# Fitting an antibody to a ribbon-helix-helix protein

The site on this bacterial ribbon-helix-helix domain-containing protein posed a mixed chemical problem. Its helices and loops placed nonpolar side chains beside arginines, a lysine and a glutamate, so an antibody Fv had to cover greasy surface among charges that are costly to remove from water.

Target sequence: MGRSTHFRLMNPLEPHTRNVTIGGNRTSIRLERQFWSGLEEIVTREGVPMNALVSRIRASQRGDGSLSSAVRVFIQAYFFALAHNRRPVVPKGYA

Starting Fv: VH: QVQLVQSGAEVKKPGASVKVSCKASGYTFTHHYMHWVRQAPGQGLEWMGEINPANGDTNYNEKFKSRVTMTRDTSTSTVYMELSSLRSEDTAVYYCARGQLFDALLLWGQGTTVTVSS VL: DIQMTQSPSSLSASVGDRVTITCRASQGSDNDLAWYQQKPGKAPKLLIYSASERQTGVPSRFSGSGSGTDFTFTISSLQPEDIATYYCQQSSGNSYTFGQGTKLEIK

The two are predicted to dock like this:
Amino acid sequence: MGRSTHFRLMNPLEPHTRNVTIGGNRTSIRLERQFWSGLEEIVTREGVPMNALVSRIRASQRGDGSLSSAVRVFIQAYFFALAHNRRPVVPKGYA
Amino acid sequence: QVQLVQSGAEVKKPGASVKVSCKASGYTFTHHYMHWVRQAPGQGLEWMGEINPANGDTNYNEKFKSRVTMTRDTSTSTVYMELSSLRSEDTAVYYCARGQLFDALLLWGQGTTVTVSS
Amino acid sequence: DIQMTQSPSSLSASVGDRVTITCRASQGSDNDLAWYQQKPGKAPKLLIYSASERQTGVPSRFSGSGSGTDFTFTISSLQPEDIATYYCQQSSGNSYTFGQGTKLEIK
């Protein structure tokens, strides 16, 4: 190793709020930095915008669940599918 | 840059087989399904099947299931489609296309013309 | 198997016209319907996915709508470069199905 790598960890539990547009309306989502990074990686890999992903996740929710929690679950399911050699899927929305 | 590059045009006789290649670059080959779609002259698009490059699992359109074989080589990031027992009706342009999360075909190869003639 | 029926099979319109193409699925499904543009000698190009989501870089004059079995693709103001054949496509079960295509010509 030609160069020492000193990695300074940010607080992984500190949430950050960003606005996304869902159905023409602005919505705030609060996620930890690791989840923002995961979501941005999915956007890059799939060639779809963040608004489209979040909109699909919102549309698939039944009842009053947290959008931030649903987004975290989707991000985990996405990379879990890749790790198991399976196709990642989006939640199905009927209402 | 992200692209799919296919092998060159083929001319075949009825009864022969053809094997078309599709080389992927610019993305993680094993993270996205690859599809094959054909188009006969003057006709529409016809889905032939898909392959998971991570494990080689395939899912074929029933119309082609007895004659088509899709394989991949992860070391060269290449997918292959082989169609056997060729008929004149198999004359078409054959495309590879990469799926995306919403089951749309986002990236397309340039197409490979296969001509079957006696 | 799901069949996709596009209409019309062909149409002729003037620059500036609103153009509407419909796609009907034989069975109800998710709203994972896509629209493609194909110019002669070229591979298809994805325009719309998820029934109404515009792919990055696609002009705003292209739009999609619909759900269930009935889907609509609209060009709000036809441009000369929009001469092409347009296809719908649905994924359902373990198969992908394209409509027959709509050839669009400009008068």

All structures and binding effects were computed with a model, not measured. Numbering is sequential along each chain. Binder residues carry a VH or VL label, and unlabelled residues belong to the target.

## The contacts with R45, R87 and K92

Round 1 combined VH H32->N, VH R98->A and VH D103->G, which weakened the predicted association relative to the starting design. VH H32 and VH R98 had hydrogen-bonded to the backbone of R45, while VH D103 had formed a salt bridge with R87. The variant could not be placed reliably, so the loss of these polar anchors was only a plausible explanation.

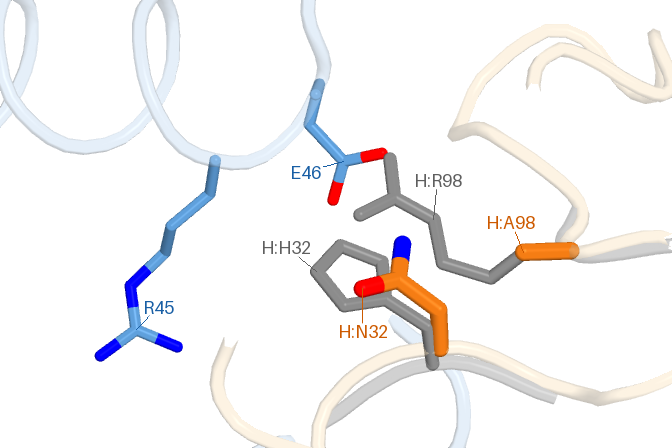
VH H32->N and VH R98->A near R45 and E46, with old side chains gray, new ones orange and target residues blue. In every panel, a dashed line is a polar contact in that particular model; the description keeps to bonds found in a majority of the models.

Bearing VL D30->N and VL Y96->G in round 2, the binder was predicted to bind less strongly. VL D30 had paired with the charge of K92, and VL Y96 had grazed R87. No dependable structure emerged, though an amide cannot make a salt bridge and glycine removes any support a ring gives its loop. The starting sequence remained the working design.

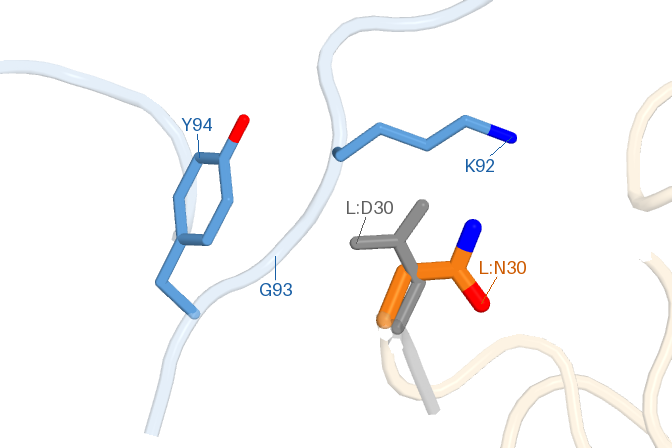
VL D30->N beside target K92, G93 and Y94.

## CDR-H2 and the loop from N85 to R87

In round 3, the binder carrying VH N52->F and VH L106->Q outperformed the working design in predicted binding. VH position 52 traded a hydrogen bond to the N85 backbone for packing against R86 and R87, whose long, flat-ended side chains can suit an aromatic ring. In CDR-H3, VH Q106 hydrogen-bonded to the backbone of G47, which leucine had only brushed. Either gain might have outweighed the losses elsewhere, including the salt bridge from VH E50 to R87. Both substitutions were carried forward.

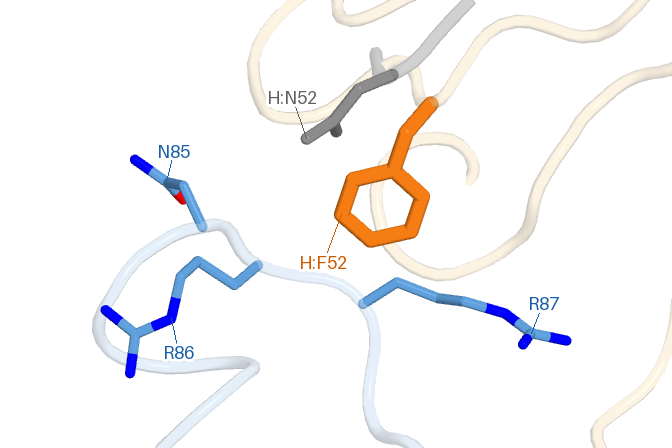
VH N52->F beside target N85, R86 and R87.

Relative to this new working design, VH F52->S and VL E53->H weakened the modelled association in round 4. Serine made no lasting contact, while histidine lay against A52 as glutamate had. VH E50 regained its salt bridge, but this did not compensate, suggesting that the ring's packing was worth more.

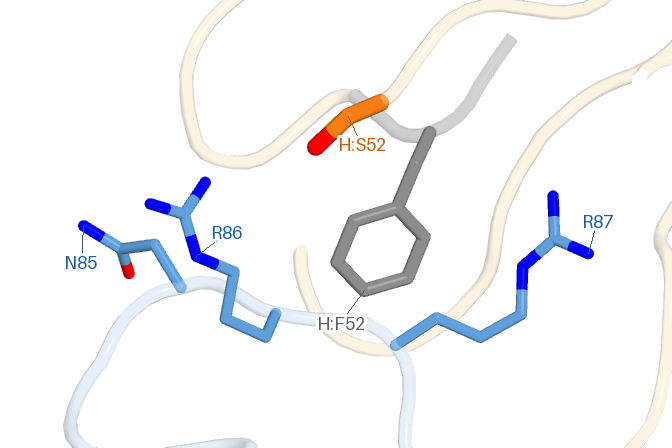
VH F52->S with target N85, R86 and R87.

## The CDR-H3 contacts and their flanks

With VH N55->H, VH D103->Q and VL D32->N in round 5, the binder was expected to bind far less strongly. VH N55 had hydrogen-bonded to the N85 backbone, and the VH and VL aspartates had paired with R87 and R56, respectively. The new contacts were uncertain, but neutralizing two acids facing arginines probably spoiled the charge match.

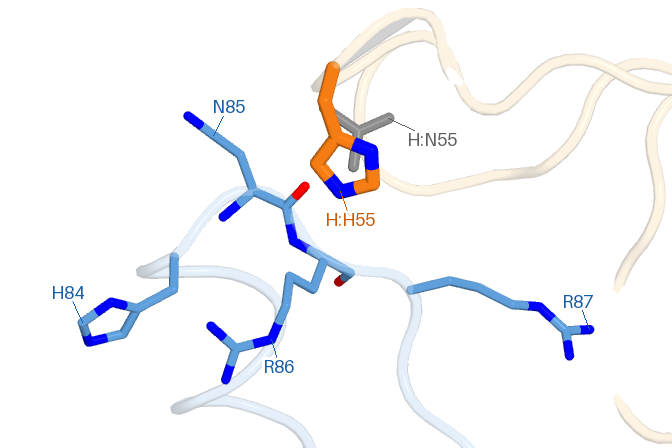
VH N55->H, laid onto the earlier design's pose, near target H84, N85, R86 and R87.

Round 6 introduced VH F102->R and VL T56->L, and the variant fell far short of the working design in predicted binding. VH F102 had nestled among V48, A52, L53, R56 and V90, whereas VL T56 had no stable contact. Although no trustworthy pose resulted, placing a positive charge in a largely nonpolar patch beside R56 seemed the likelier problem.

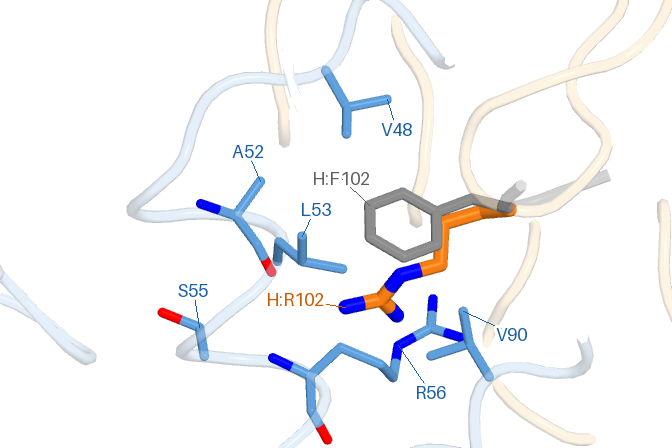
VH F102->R, overlaid on the earlier pose, among target V48, A52, L53, S55, R56 and V90.

In round 7, VH F52->Q and VL N31->D weakened the computed association. Glutamine restored a hydrogen bond to the N85 backbone, and the VH E50 salt bridge returned, but the packing against R86 and R87 was gone. VL position 31 lost a faint touch on Y94 and A95. As in round 4, polar contacts appeared to be a poor exchange for the ring.

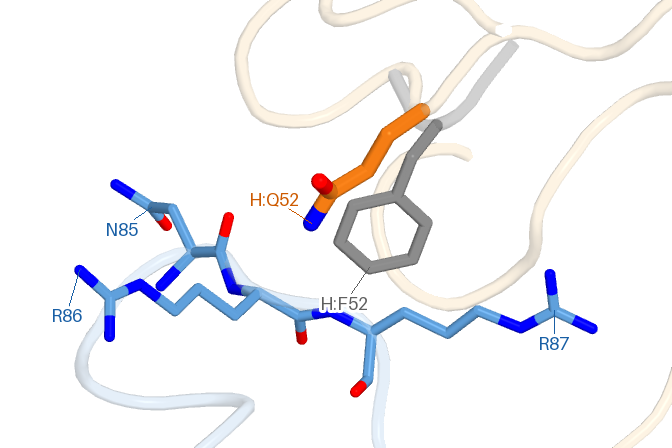
VH F52->Q near target N85, R86 and R87.

Bearing VH A54->E and VL D30->S in round 8, the binder was predicted to hold the target less tightly. Glutamate rested against N85 just as alanine had, with no new partner for its charge. Serine still touched K92 but gave up the salt bridge, a likely cost when nothing replaced it.

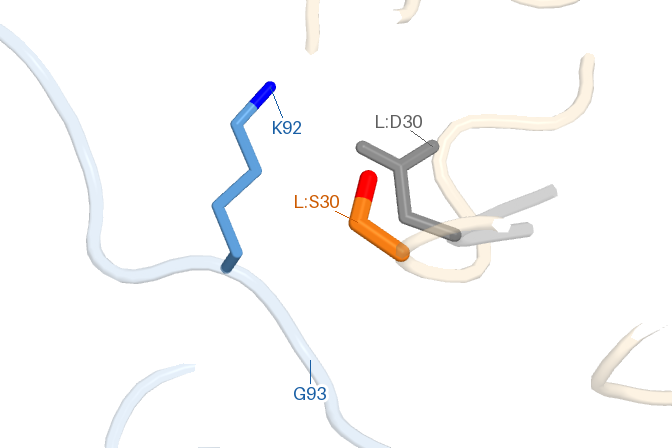
VL D30->S beside target K92 and G93.

The round 9 variant, carrying VH Y33->W, VH F52->Q and VH F102->W, greatly underperformed the working design in modelled binding. VH Y33 had lain against R87, VH F52 against R86 and R87, and VH F102 in the patch around L53. The model found no convincing arrangement. The bulkier tryptophans may have crowded their sites, but their effects could not be separated from the loss of VH F52.

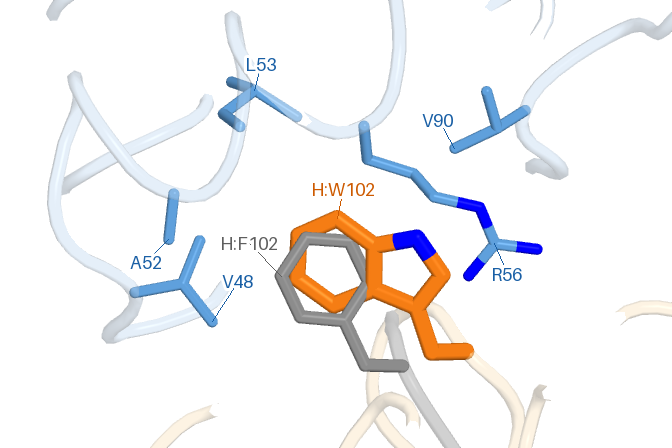
VH F102->W among target V48, A52, L53, R56 and V90.

In round 10, VH H31->W and VH L101->Y sharply weakened the predicted association. VH H31 had hydrogen-bonded to R45 and touched L82. VH L101 had fitted against E46, Y78 and V90, with its backbone bonded to E46. Both replacements were larger and might not have fitted, although the structure was too uncertain to show this.

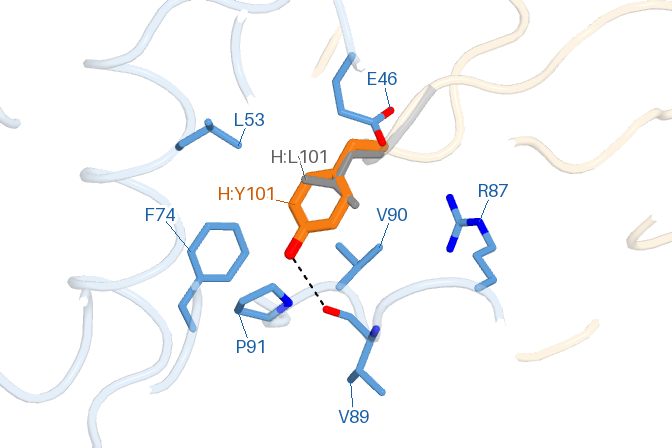
VH L101->Y among target E46, L53, F74, R87, V89, V90 and P91.

## The loop contacts at N85, G47 and K92

With VH N55->E and VL D30->Q in round 11, the binder was computed to bind less strongly. Glutamate touched N85 without the former hydrogen bond to its backbone, and glutamine touched K92 without the salt bridge. At both sites, simple contact apparently failed to replace a specific polar interaction.

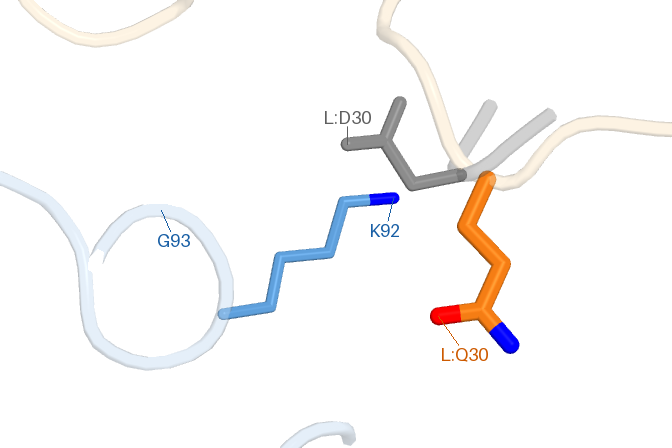
VL D30->Q beside target K92 and G93.

Round 12 brought VH A54->G, VH Q106->E and VL G93->D, and this binder trailed the working design in predicted binding. Without alanine's methyl group, VH G54 scarcely reached N85. VH E106 lost the hydrogen bond to the G47 backbone, plausibly because a carboxylate cannot donate one as an amide can. VL position 93 made no persistent contact in either form.

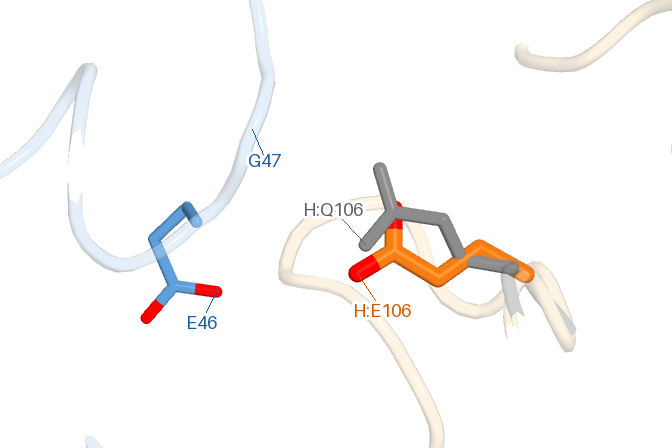
VH Q106->E near target E46 and G47.

In round 13, VH L101->I, VL S29->I and VL D30->W strengthened the predicted association. VH I101 kept leucine's contacts and added F74 and P88, suggesting that its different branching suited the site. VL W30 gave up the salt bridge but spread across R56, A59, K92 and G93. Unlike the smaller neutral residues tried there, it offered a broad surface in return. VL position 29 still had no steady partner. No single substitution could be credited, and all three entered the working design.

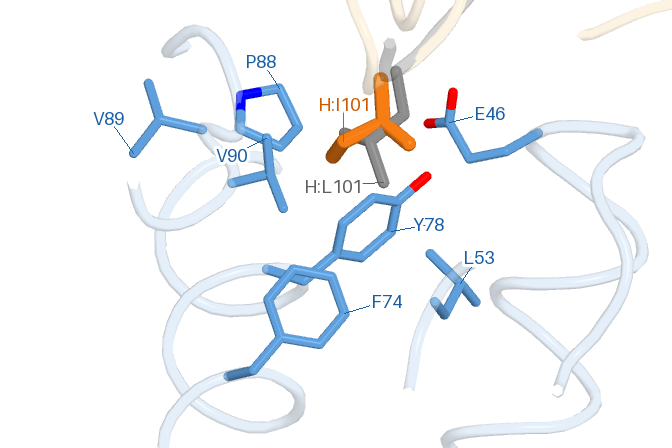
VH L101->I among target E46, L53, F74, Y78, P88, V89 and V90.

## CDR-H1 and the surface around V48

Bearing VH H32->E and VL Y49->W in round 14, the binder was expected to bind less strongly. VH E32 gained a salt bridge with R87, but lost histidine's hydrogen bond to the R45 backbone and sat near the like charge of E46. In the framework, VL W49 pressed against V48, P49 and A52, which tyrosine had only skimmed. Elsewhere, VL D32 lost its salt bridge with R56. Repulsion and lost bonds may have outweighed the gains.

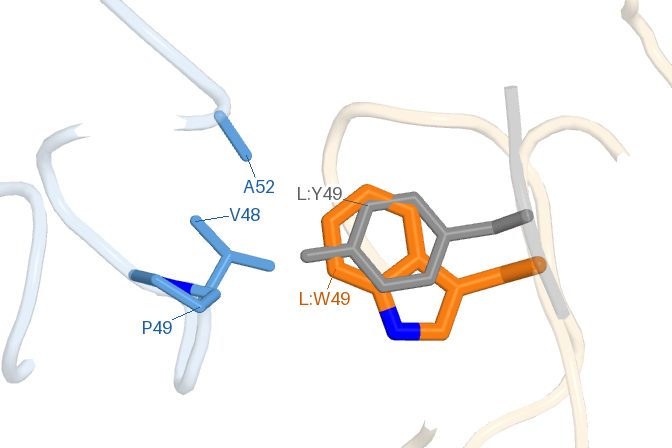
VL Y49->W beside target V48, P49 and A52.

In round 15, the binder with VH F52->R and VH F102->K fell far below the working design in computed binding. One ring had faced R86 and R87, and the other the nonpolar patch beside R56. No reliable geometry was obtained, but both changes plausibly exchanged useful packing for repulsion between positive charges.

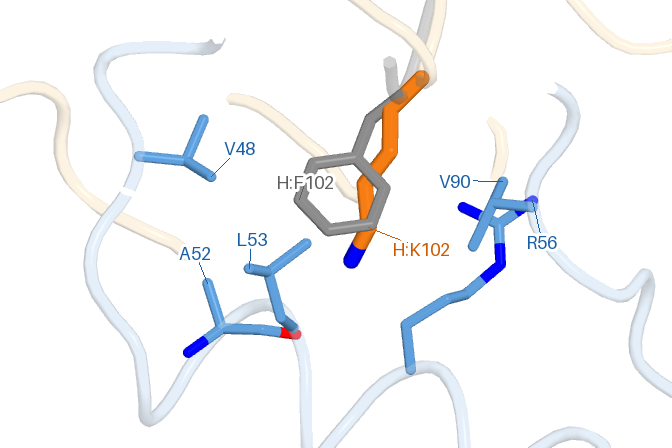
VH F102->K, laid onto the earlier pose, among target V48, A52, L53, R56 and V90.

Relative to the working design, VH H31->L and VH A54->S weakened the modelled association in round 16. Leucine lay against R45 and L82 but could not keep histidine's hydrogen bond to R45. Serine added a hydrogen bond to N85, which perhaps did too little to offset that loss.

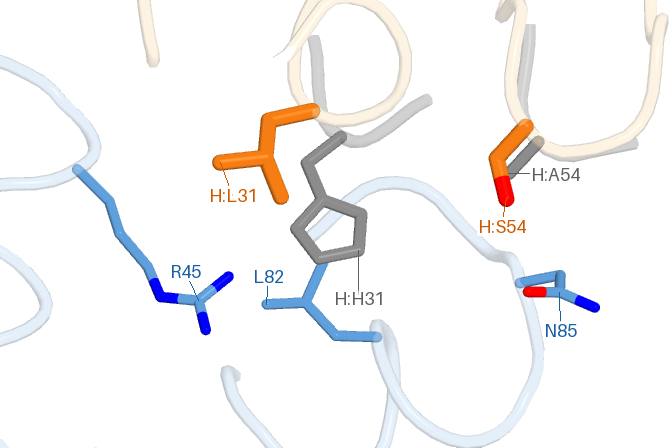
VH H31->L and VH A54->S with target R45, L82 and N85.

With VH Y33->Q and VH G99->S in round 17, the binder was predicted to bind more strongly. Glutamine preserved the packing against R87 and added a hydrogen bond to it. That arginine also gained a salt bridge from VH E50 and a hydrogen bond from VL Y96. Elsewhere, VH Q100 met V48, and VH H32 lost its bond to the R45 backbone. The richer network around R87 was a plausible cause, though VH S99, which like glycine had no steady target contact, might have helped shape CDR-H3. Both substitutions were kept.

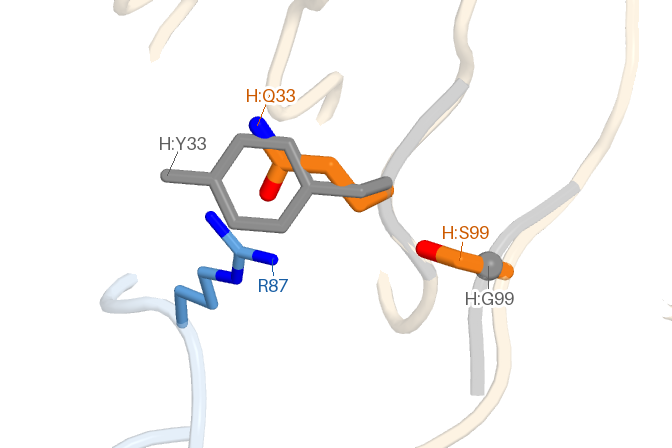
VH Y33->Q and VH G99->S with target R87.

The round 18 binder, carrying VH H31->D, VH F52->Y and VL N94->L, greatly underperformed the working design in predicted binding. VH H31 had engaged R45 and L82, VH F52 had covered R86, R87 and P88, and VL N94 had made no regular contact. The variant's placement was unresolved, and the earlier contacts did not explain so large a drop.

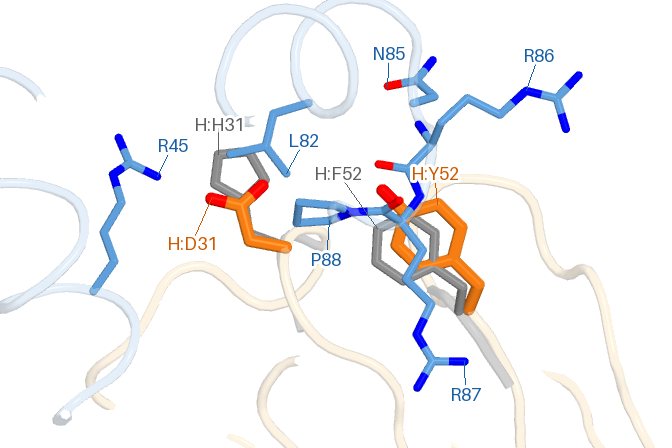
VH F52->Y and VH H31->D, overlaid on the earlier pose, with target R45, L82, N85, R86, R87 and P88.

## The whole interface

The best design came from round 17, and its predicted binding was far better than that of the start, with a confidently modelled interface. It carried VH Y33->Q, VH N52->F, VH G99->S, VH L101->I, VH L106->Q, VL S29->I and VL D30->W.

Final Fv: VH: QVQLVQSGAEVKKPGASVKVSCKASGYTFTHHQMHWVRQAPGQGLEWMGEIFPANGDTNYNEKFKSRVTMTRDTSTSTVYMELSSLRSEDTAVYYCARSQIFDALQLWGQGTTVTVSS VL: DIQMTQSPSSLSASVGDRVTITCRASQGIWNDLAWYQQKPGKAPKLLIYSASERQTGVPSRFSGSGSGTDFTFTISSLQPEDIATYYCQQSSGNSYTFGQGTKLEIK

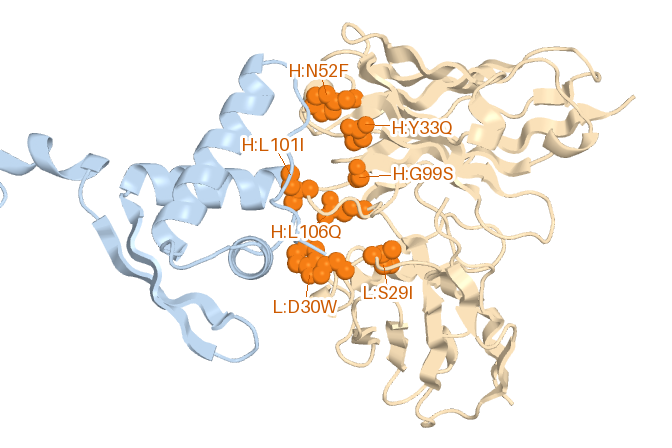
The final complex, with the target pale blue, the binder pale orange and side chains that differ from the start as orange spheres.

Because substitutions always came in groups, preferences at single positions remained inferences. The predictions favored a nonpolar center, with VH I101 against Y78, P88 and V90 and VH F102 against V48, A52 and L53. They favored aromatic surfaces on the basic flanks, with VH F52 over R86 and R87 and VL W30 across R56 and K92. They also favored specific polar partners: the acids VH E50 and VH D103 and the hydrogen-bonding VH Q33 and VL Y96 for R87, VL D32 for R56, VH H31 for R45, and the amides VH N55 and VH Q106 for the target backbone.

The predictions disfavored variants with positive charge at VH positions 52 and 102, small or polar replacements for VH F52, or bulkier rings at VH positions 101 and 102. They also argued against giving up a salt bridge or hydrogen bond without substantial new contact in return.